A glutamate on one helix of a HEAT repeat domain-containing protein from Pseudomonas points toward both chains of an antibody Fv, meeting a tyrosine and a leucine from VH and an arginine from VL. The site around it spans two helices and the loops leading into them.

The target, possibly one domain of the full protein: MDANNPALDALIKVLKDKNEDPEVRVGAAVGLGHAGGPKALEALQAVLIHFSSSPAEIRAATAIAIGQLIGRETGDVTAAPRTQE

The starting antibody: VH: EVQLQESGPSLVKPSQTLSLTCSVTGDSVPSSFWSWIRKFPGNKLEYMGYIDYQGSTNYHPSLKSRISITRDTSKNQYYLQLNSVTTEDTATYYCARLSGKYWGQGTSVTVSS VL: DIVLTQSPATLSVTPGDSVSLSCRASQSVDTNLHWYQQKSHESPRLLIKYASNRLSGIPSRFSGSGSGTDFTLSINSVETEDFGMYFCQQLQDRPRTFGGGTKLEIK

Predicted complex (target, then binder):
Amino acid sequence: MDANNPALDALIKVLKDKNEDPEVRVGAAVGLGHAGGPKALEALQAVLIHFSSSPAEIRAATAIAIGQLIGRETGDVTAAPRTQE
Amino acid sequence: EVQLQESGPSLVKPSQTLSLTCSVTGDSVPSSFWSWIRKFPGNKLEYMGYIDYQGSTNYHPSLKSRISITRDTSKNQYYLQLNSVTTEDTATYYCARLSGKYWGQGTSVTVSS
Amino acid sequence: DIVLTQSPATLSVTPGDSVSLSCRASQSVDTNLHWYQQKSHESPRLLIKYASNRLSGIPSRFSGSGSGTDFTLSINSVETEDFGMYFCQQLQDRPRTFGGGTKLEIK
């Protein structure tokens, strides 16, 4: 998932919008973790850097999404080539 | 318009299980986070817990051994079960969306023999 | 668990008075604090989210301020429909917790 994906940009915008309901922001974090890529990772990391300004549910979902993203990218290099996820 | 409605018994005997239903209209239960909150006599509010859109739950630590929050997505409902109740569980019980924007009317539950 | 202490417990005022309600947290909650109103036999009504953001439809006489551990709900020129209970809620850490409430009553 590259920087030119408008769906990715939409998820990032939702994640960062404090005016969105927290459950919608959690959904954005989960979506970014599944989408992956450096733009998604950067957005998720920004939430953790400012964790004191985000509610617990947003911080928890963000941490899980980072773990899933990193685990998928590091865990997939040892086996046969993988198709796009 | 999102609407929530609690239903269940108004009287439960000590040691029994309190079971409440929240019926949701105007929103989809699997699309959001849904909470149970109670108000004791004397106006103390306690956030009991919630169920997220993946079905995972988070409970107040003091209730963790006896609370269960579940859902039935086909009925667009979610539920509270509180085991082994005592008179200290007498309260008005509310269902609410996690954001705090939408609440049910509340249902008064008395635990008494 | 984060304890929220609200003061005063009861505030007796005449309509037209301006008032401030205090909520103090046992540790920093940043701006992750909501204010609710609850009138007799009604559900809580969310007034202010994230310390200072008034919800649509809430009268402009309500305002919130503060961050960290000290928060204030202000009601400029109290109206008769404003009497009832006011609660703060923190959402910084699980479990979410409420303050003990301030009763706003007619003098």
């Amino acid at each position: 998932m590259d920087a030119n994906n408008p769906a990715l940009d939409a998820l990032i915008k939702v994640l960062k919008d404090k005016n969105e309901d927290p459950e919608v922001r959690v959904g954005a974090a989960v979506g970014l973790g599944h989408a992956g890529g450096p733009k998604a990772l950067e957005a998720l990391q920004a939430v953790l850097i400012h964790f004191s300004s985000s509610p617990a549910e947003i911080r928890a979902a963000t941490a899980i999404a980072i773990g899933q993203l990193i685990g998928r990218e590091t865990g997939d290099v040892t086996a046969a080539p993988r198709t796009q996820e | 318009e999102v609407q929530l409605q609690e239903s269940g018994p108004s009287l439960v005997k000590p040691s029994q299980t309190l079971s409440l239903t929240c019926s949701v209209t105007g929103d989809s239960v699997p699309s959001s986070f849904w909470s149970w909150i109670r108000k004791f006599p004397g106006n103390k509010l306690e956030y009991m817990g919630y169920i997220d859109y993946q079905g995972s739950t988070n409970y107040h630590p003091s209730l963790k051994s006896r609370i269960s929050i579940t859902r039935d997505t086909s009925k667009n409902q979610y539920y509270l079960q509180l085991n082994s109740v005592t008179t200290e569980d007498t309260a008005t019980y509310y269902c609410a969306r996690l954001s705090g924007k939408y609440w049910g009317q509340g249902t008064s539950v008395t635990v008494s023999s | 668990d984060i304890v929220l202490t609200q003061s005063p417990a009861t505030l007796s005022v005449t309509p037209g008075d301006s008032v401030s309600l205090s909520c103090r947290a046992s540790q920093s909650v940043d701006t992750n604090l909501h204010w609710y109103q609850q009138k007799s036999h009604e559900s809580p009504r969310l007034l202010i989210k994230y310390a200072s953001n008034r919800l649509s439809g809430i009268p402009s006489r309500f305002s919130g301020s503060g961050s960290g551990t000290d928060f204030t709900l202000s009601i400029n020129s109290v109206e008769t429909e404003d009497f009832g209970m006011y609660f703060c809620q923190q959402l910084q850490d699980r479990p979410r917790t409420f303050g003990g409430g301030t009763k706003l009553e007619i003098k």

That glutamate is Glu57. Antibody residues carry a VH or VL label and are numbered sequentially along each chain. Every structure and verdict here comes from computation, and none has been checked by experiment. Each mutant is made from the current lead and compared with it.

## Serine at VL 91

What happens on changing VL leucine 91 to serine? Predicted affinity stays about the same, so the starting design remains the lead.

VL Leu91, in CDR-L3, rests against the target's Pro55 and forms a backbone hydrogen bond with Ala56. Serine keeps that bond, which needs no particular side chain, but loses the proline contact. A new hydrogen bond from the backbone of VH Leu98 to the target's Glu23 may offset the loss.

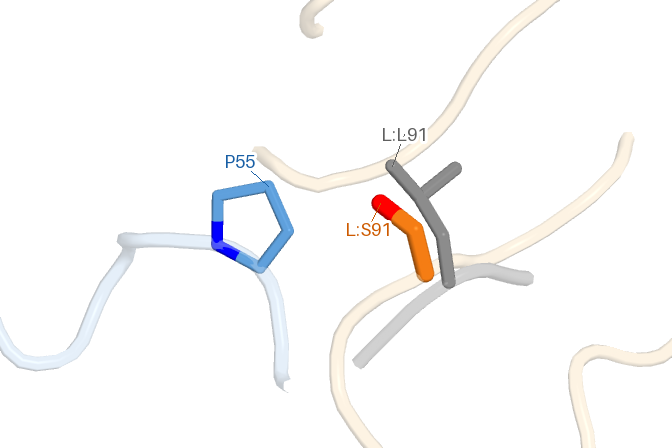
VL leucine 91 to serine beside the target's Pro55, with the old side chain in gray, the new one in orange and the target in blue. In every panel, a dashed line is a polar contact in that particular model; the discussion ignores those that don't recur across predictions.

## Isoleucine at VL 91

And what about VL leucine 91 to isoleucine? This replacement is predicted to strengthen binding, and the mutant becomes the current lead.

Isoleucine keeps both the Pro55 contact and the Ala56 bond, while VH Leu98 loses touch with the target's Glu57. Branching closer to the backbone may suit the space beside the proline ring, but the contacts alone do not explain the gain.

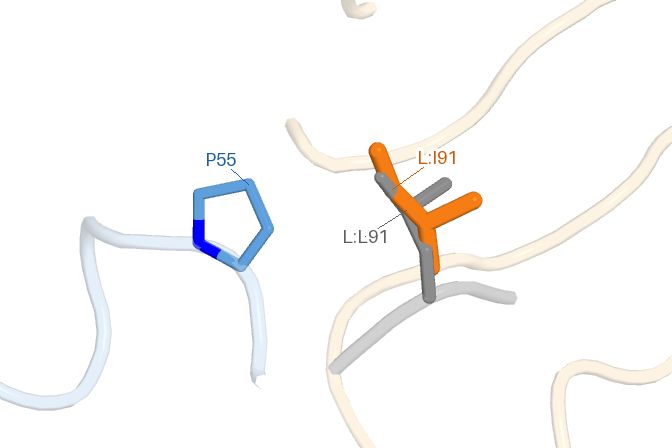
VL leucine 91 to isoleucine, next to the target's Pro55.

## CDR-H3 and CDR-L2

How does the antibody fare with VH arginine 97 to alanine, VL tyrosine 50 to glutamine and VL asparagine 53 to threonine? Predicted affinity increases, and all three are carried forward.

VH Ala97 gives up the arginine's salt bridges to the target's Asp21 and Glu23. VL Gln50 still lies against Lys18 but no longer reaches Pro55. VL Thr53 preserves the hydrogen bond to Asn19 and adds packing against it. Elsewhere VH Phe33 gains contact with Glu57, while several contacts fade, including the bond from VL Ile91 to Ala56.

No single replacement can take the credit, but the two salt bridges appear dispensable in this combination. Exposed charges pay to shed water, so pairing them is not always a net gain.

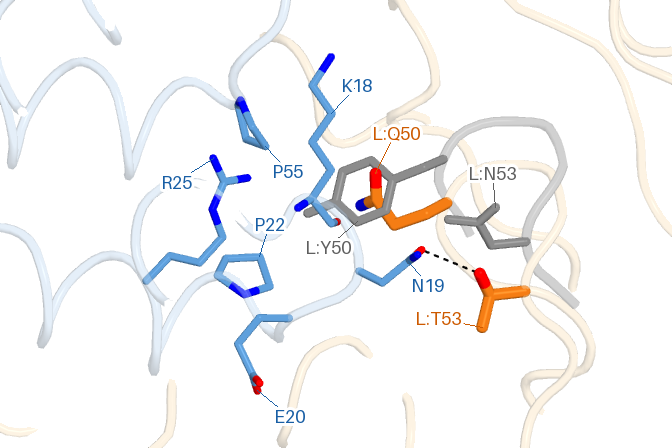
VL tyrosine 50 to glutamine and asparagine 53 to threonine, with the target's Lys18, Asn19 and Pro55 among the residues drawn.

## Valine in CDR-H2

Does changing VH tyrosine 53 to valine matter? By the score the two designs are about level, and the tyrosine stays.

In the current lead its ring only grazes the target's Gly27 and Val30, and the shorter valine makes no lasting contact. There was probably little to lose. VL Arg94 also picks up a contact with Glu57.

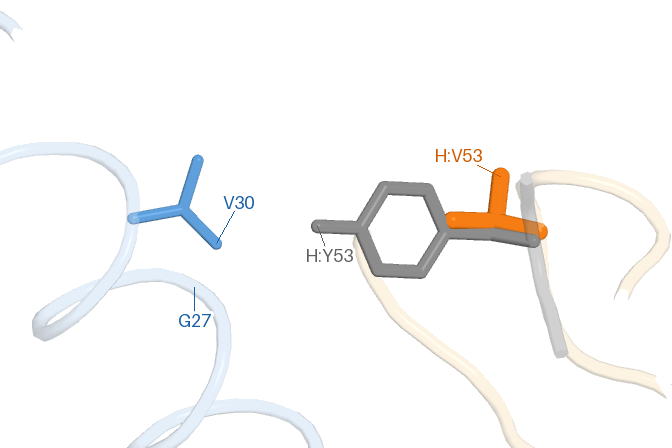
VH tyrosine 53 to valine, near the target's Gly27 and Val30.

## Three hydrophobic side chains

What comes of VH phenylalanine 33 to methionine, VH serine 99 to valine and VL glutamine 50 to isoleucine? The trio is predicted to weaken binding and is set aside.

VH Met33 still touches the target's Glu23 and Glu57, but the position's backbone hydrogen bond to Glu23 disappears. VH Val99 trades serine's hydrogen bond to Glu23 for one from its backbone and settles against Asp21 and Pro22. VL Ile50 merely brushes Lys18 and Asn19, where glutamine lay against the lysine. VL Ile91 gains contacts with Pro22 and Ala56. Nonpolar groups may be a poor match for this charged stretch, though the cost cannot be assigned to one replacement.

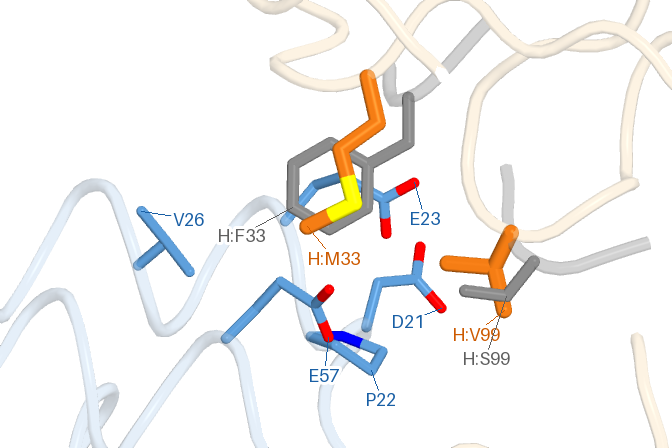
VH phenylalanine 33 to methionine and serine 99 to valine, with the target's Asp21, Pro22, Glu23, Val26 and Glu57.

## CDR-H1 and the VL framework

What if VH proline 30 to threonine is paired with VL lysine 49 to glutamine? The mutant is superior by the score and takes over as the current lead.

VH position 30 has no stable target contact in either form. VL Gln49 keeps the lysine's hydrogen bond to the backbone of the target's Asn19 and now packs against that residue too. VH Tyr53 gains contact with Glu23 and a hydrogen bond to the Gly27 backbone, and VH Leu98 meets Pro22, although VH Phe33 leaves Glu57. Glutamine may fit more snugly, or removing proline may let CDR-H1 and its neighbors settle differently. The pair does not separate these possibilities.

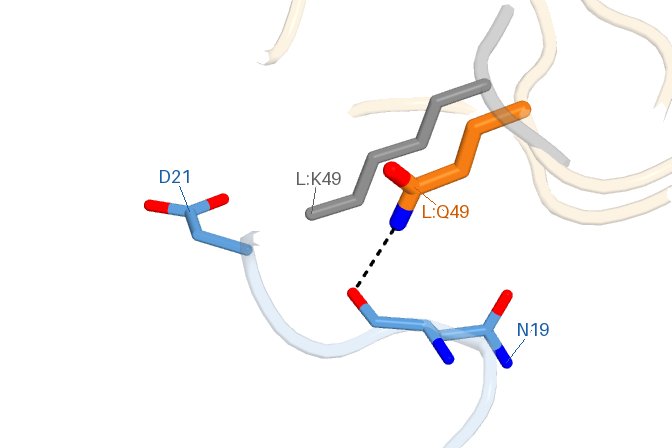
VL lysine 49 to glutamine, beside the target's Asn19 and Asp21.

## Phenylalanine at VL 96

What does VL arginine 96 to phenylalanine do? Predicted affinity decreases sharply, so the arginine is kept.

VL Arg96 forms a salt bridge with the target's Glu57. Phenylalanine touches the glutamate but cannot balance its charge, and VL Arg94 loses its contact with Ala56. As a lone replacement, this is good evidence that Glu57 prefers a positive partner here.

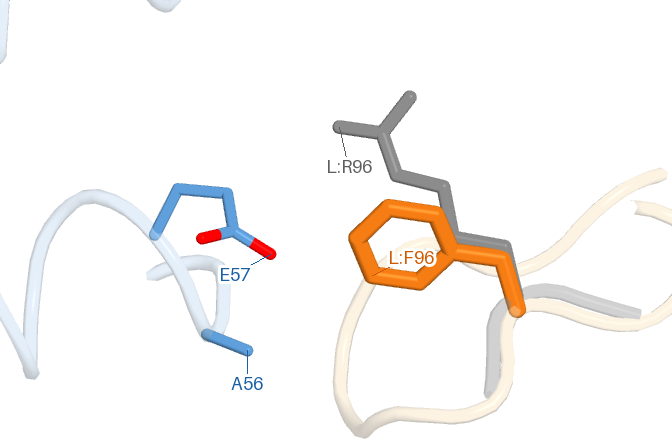
VL arginine 96 to phenylalanine, with the target's Ala56 and Glu57.

## Three hydroxyl groups

What follows from VH serine 32 to asparagine, VH tyrosine 50 to asparagine and VL threonine 31 to leucine? Together they are predicted to weaken binding greatly, and the lead is unchanged.

VH Asn32 reproduces serine's hydrogen bond and packing with the target's Glu23. VH Asn50, much shorter than tyrosine, hardly reaches Glu57 and loses both the hydrogen bond and the packing there. VL Leu31 cannot replace threonine's hydrogen bond to Lys18. These two losses are the likelier causes, along with weaker contact at Gly27 and Asn19.

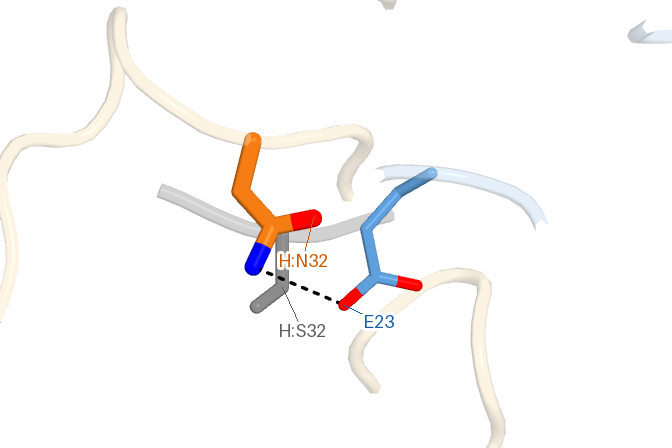
VH serine 32 to asparagine, facing the target's Glu23.

## Across both chains

How about VH tyrosine 50 to glutamine, VH lysine 101 to leucine and VL isoleucine 91 back to leucine? This mutant is far inferior by the score and is dropped.

VH Gln50 still hydrogen bonds to the target's Glu57 but lacks the ring's packing. VH Leu101 forfeits the salt bridge to Asp21, and VL Leu91 only skims Pro55. Contacts with Pro22, Glu23 and Asn19 also go, while VH Phe33 regains Glu57. Any of the three could contribute, and leucine has already ranked below isoleucine at VL 91.

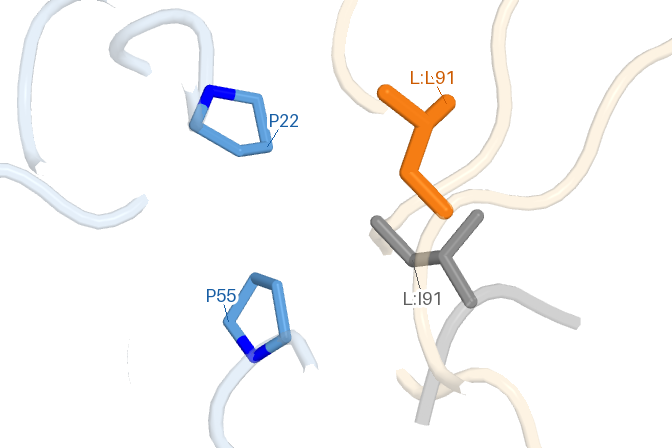
VL isoleucine 91 to leucine, between the target's Pro22 and Pro55.

## Two VH loops and CDR-L1

What is the effect of VH tyrosine 50 to phenylalanine, VH serine 99 to glutamine and VL asparagine 32 to isoleucine? Predicted affinity decreases steeply, and none is retained.

The mutant yields no reliable binding pose, so its contacts are unknown. Phenylalanine lacks the hydroxyl that VH Tyr50 offers the target's Glu57. Glutamine adds bulk where VH Ser99 only just reaches Asp21, Pro22 and Glu23, and isoleucine removes the amide from VL Asn32 beside Pro55.

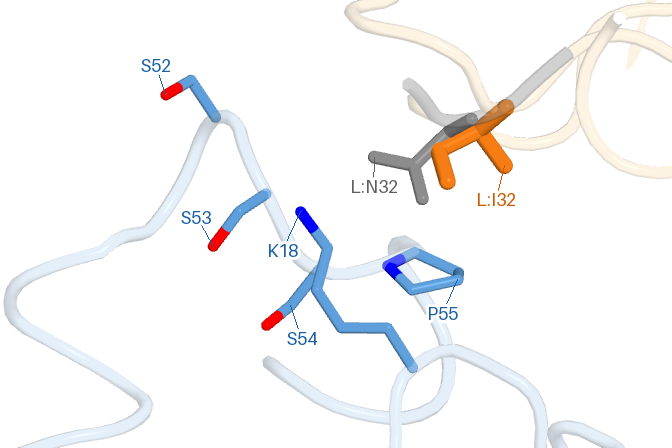
VL asparagine 32 to isoleucine, with the target's Lys18 and the stretch from Ser52 to Pro55.

## Isoleucine at VL 32

What does VL asparagine 32 to isoleucine do by itself? It is predicted to weaken binding severely, so the asparagine stays. This replacement could have been enough to account for the previous result.

Both side chains lie against the target's Pro55, and the differences appear elsewhere. Hydrogen bonds to the Asn19 and Gly27 backbones vanish, as does packing on Pro22, while new contacts form with Glu20 and Val26. A branched, nonpolar residue may sit awkwardly beside this serine-rich stretch and nudge the whole interface.

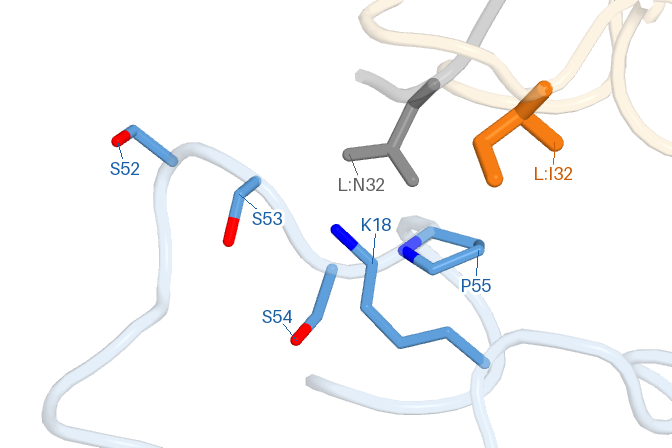
The single replacement VL asparagine 32 to isoleucine, near the target's Lys18, Ser52, Ser53, Ser54 and Pro55.

## VL 32 and VL 49

How does VL asparagine 32 to valine fare alongside VL glutamine 49 to serine? The score rates the pair as much inferior, and the current lead holds.

VL Val32 still touches the target's Pro55, but VL Ser49 loses both the hydrogen bond and the packing at Asn19. The antibody shifts on the target: VH Ser32 loses its hydrogen bond to Glu23, and VH Tyr53 slides from Glu23 toward Val26. Valine may share isoleucine's problem, although the shortened side chain at VL 49 could matter as much.

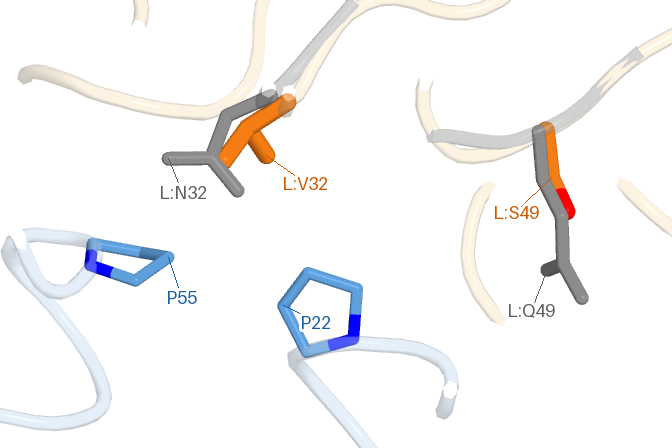
VL asparagine 32 to valine and glutamine 49 to serine, with the old binder laid onto the new pose near the target's Pro22 and Pro55.

## CDR-H1 and CDR-L3

What happens with VH phenylalanine 33 to tyrosine, VL aspartate 93 to proline and VL arginine 94 to serine? A large decrease in predicted affinity rules the combination out.

No dependable pose emerges. In the current lead, VL Asp93 pairs with the target's Arg59, and VL Arg94 pairs with Glu57 while resting on Ala56. Neither new residue can form a salt bridge, and proline may also distort the loop. The effect of adding a hydroxyl to VH Phe33, which lies against Glu23 and Val26, cannot be separated out.

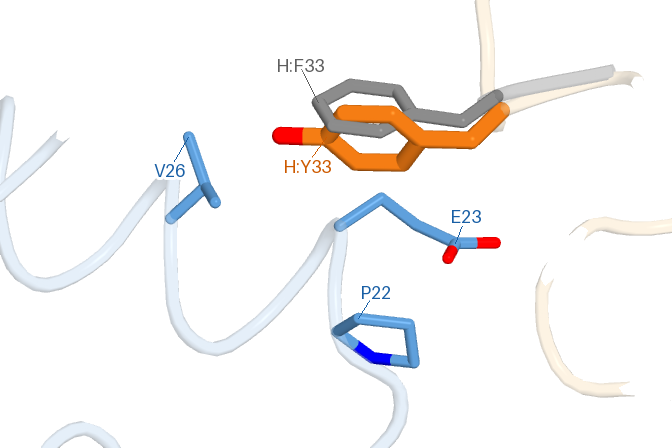
VH phenylalanine 33 to tyrosine, laid onto the earlier design's pose beside the target's Pro22, Glu23 and Val26.

## VL 49, 50 and 94

What if VL glutamine 49 to lysine and VL glutamine 50 to tyrosine, both reversions, join VL arginine 94 to leucine? The mutant is predicted to bind far more weakly and is not kept.

VL Lys49 retains the hydrogen bond to the target's Asn19 but not the packing, and VL Tyr50 covers both Lys18 and Asn19. VL Leu94 still touches Ala56 but has no charge for Glu57, which also loses its hydrogen bond from VH Tyr50. Disruption around Glu57 is a plausible cause, though the reversions also undo parts of two earlier gains.

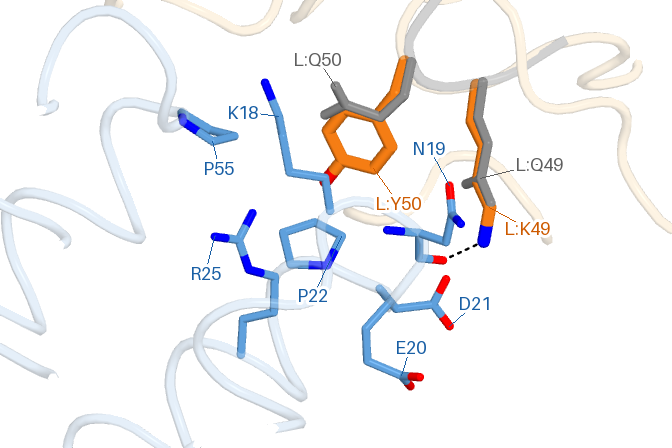
VL glutamine 50 to tyrosine and glutamine 49 to lysine, with target residues including Lys18, Asn19 and Pro55.

## Glutamate and tyrosine in VL

Where do VL glutamine 50 to glutamate and VL arginine 94 to tyrosine leave the design? They leave it far inferior by the score, and both are discarded.

VL Glu50 keeps its packing on the target's Lys18 and adds a salt bridge to it. VL Tyr94, however, loses the bridge to Glu57 and scarcely meets Ala56, and again the hydrogen bond from VH Tyr50 to Glu57 breaks. A new charge pair at Lys18 apparently does not make up for the losses around Glu57.

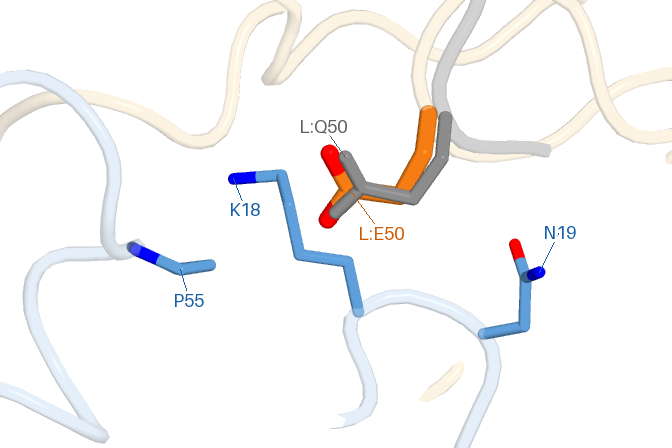
VL glutamine 50 to glutamate, with the target's Lys18, Asn19 and Pro55.

## VL 30 and VL 94

What results from VL aspartate 30 to proline with VL arginine 94 to aspartate? Predicted affinity falls a long way, and the lead stands.

The complex cannot be modelled with confidence. Proline removes the charge that paired VL Asp30 with the target's Lys18, at a position that also touched Ser53. Aspartate at VL 94 would put a negative charge near Glu57, where repulsion is likely.

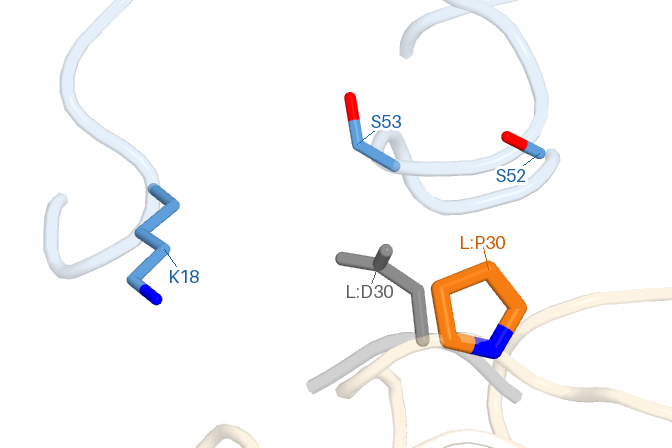
VL aspartate 30 to proline, near the target's Lys18, Ser52 and Ser53.

## What the target wants

The best design combines VH Thr30 and Ala97 with VL Gln49, Gln50, Thr53 and Ile91. It is far superior to the start by the score, and its interface is predicted with confidence.

Its sequence: VH: EVQLQESGPSLVKPSQTLSLTCSVTGDSVTSSFWSWIRKFPGNKLEYMGYIDYQGSTNYHPSLKSRISITRDTSKNQYYLQLNSVTTEDTATYYCAALSGKYWGQGTSVTVSS VL: DIVLTQSPATLSVTPGDSVSLSCRASQSVDTNLHWYQQKSHESPRLLIQQASTRLSGIPSRFSGSGSGTDFTLSINSVETEDFGMYFCQQIQDRPRTFGGGTKLEIK

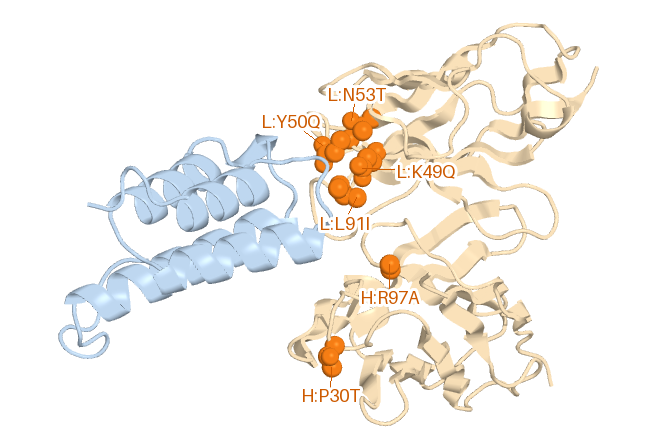
The whole final complex, with the target in pale blue, the binder in pale orange and side chains that differ from the start as orange spheres.

The predictions favor surrounding the target's Glu57 with positive charge and a hydrogen-bonding ring, supplied by VL Arg96, VL Arg94 and VH Tyr50. The evidence is firmest for VL Arg96. Every mutant altering either of the other two scores far lower, but always with additional replacements.

At the target's Pro55, the models prefer isoleucine at VL 91 and asparagine at VL 32. Along Lys18 and Asn19, they favor designs with polar side chains that hydrogen bond or pack closely: VL Thr31, Gln49, Gln50 and Thr53. The best design also pairs VL Asp30 with Lys18, VL Asp93 with Arg59 and VH Lys101 with Asp21, and holds Glu23 with VH Ser32, Phe33 and Tyr53, though these contacts are not tested singly in that design.

The predictions argue against removing or reversing the positive charges beside Glu57, putting a branched hydrophobic residue at VL 32, and trading polar contacts for nonpolar ones. They also caution against treating all salt bridges alike, since the design improves in a mutant that gives up those of VH Arg97, yet declines steeply without the one from VL Arg96.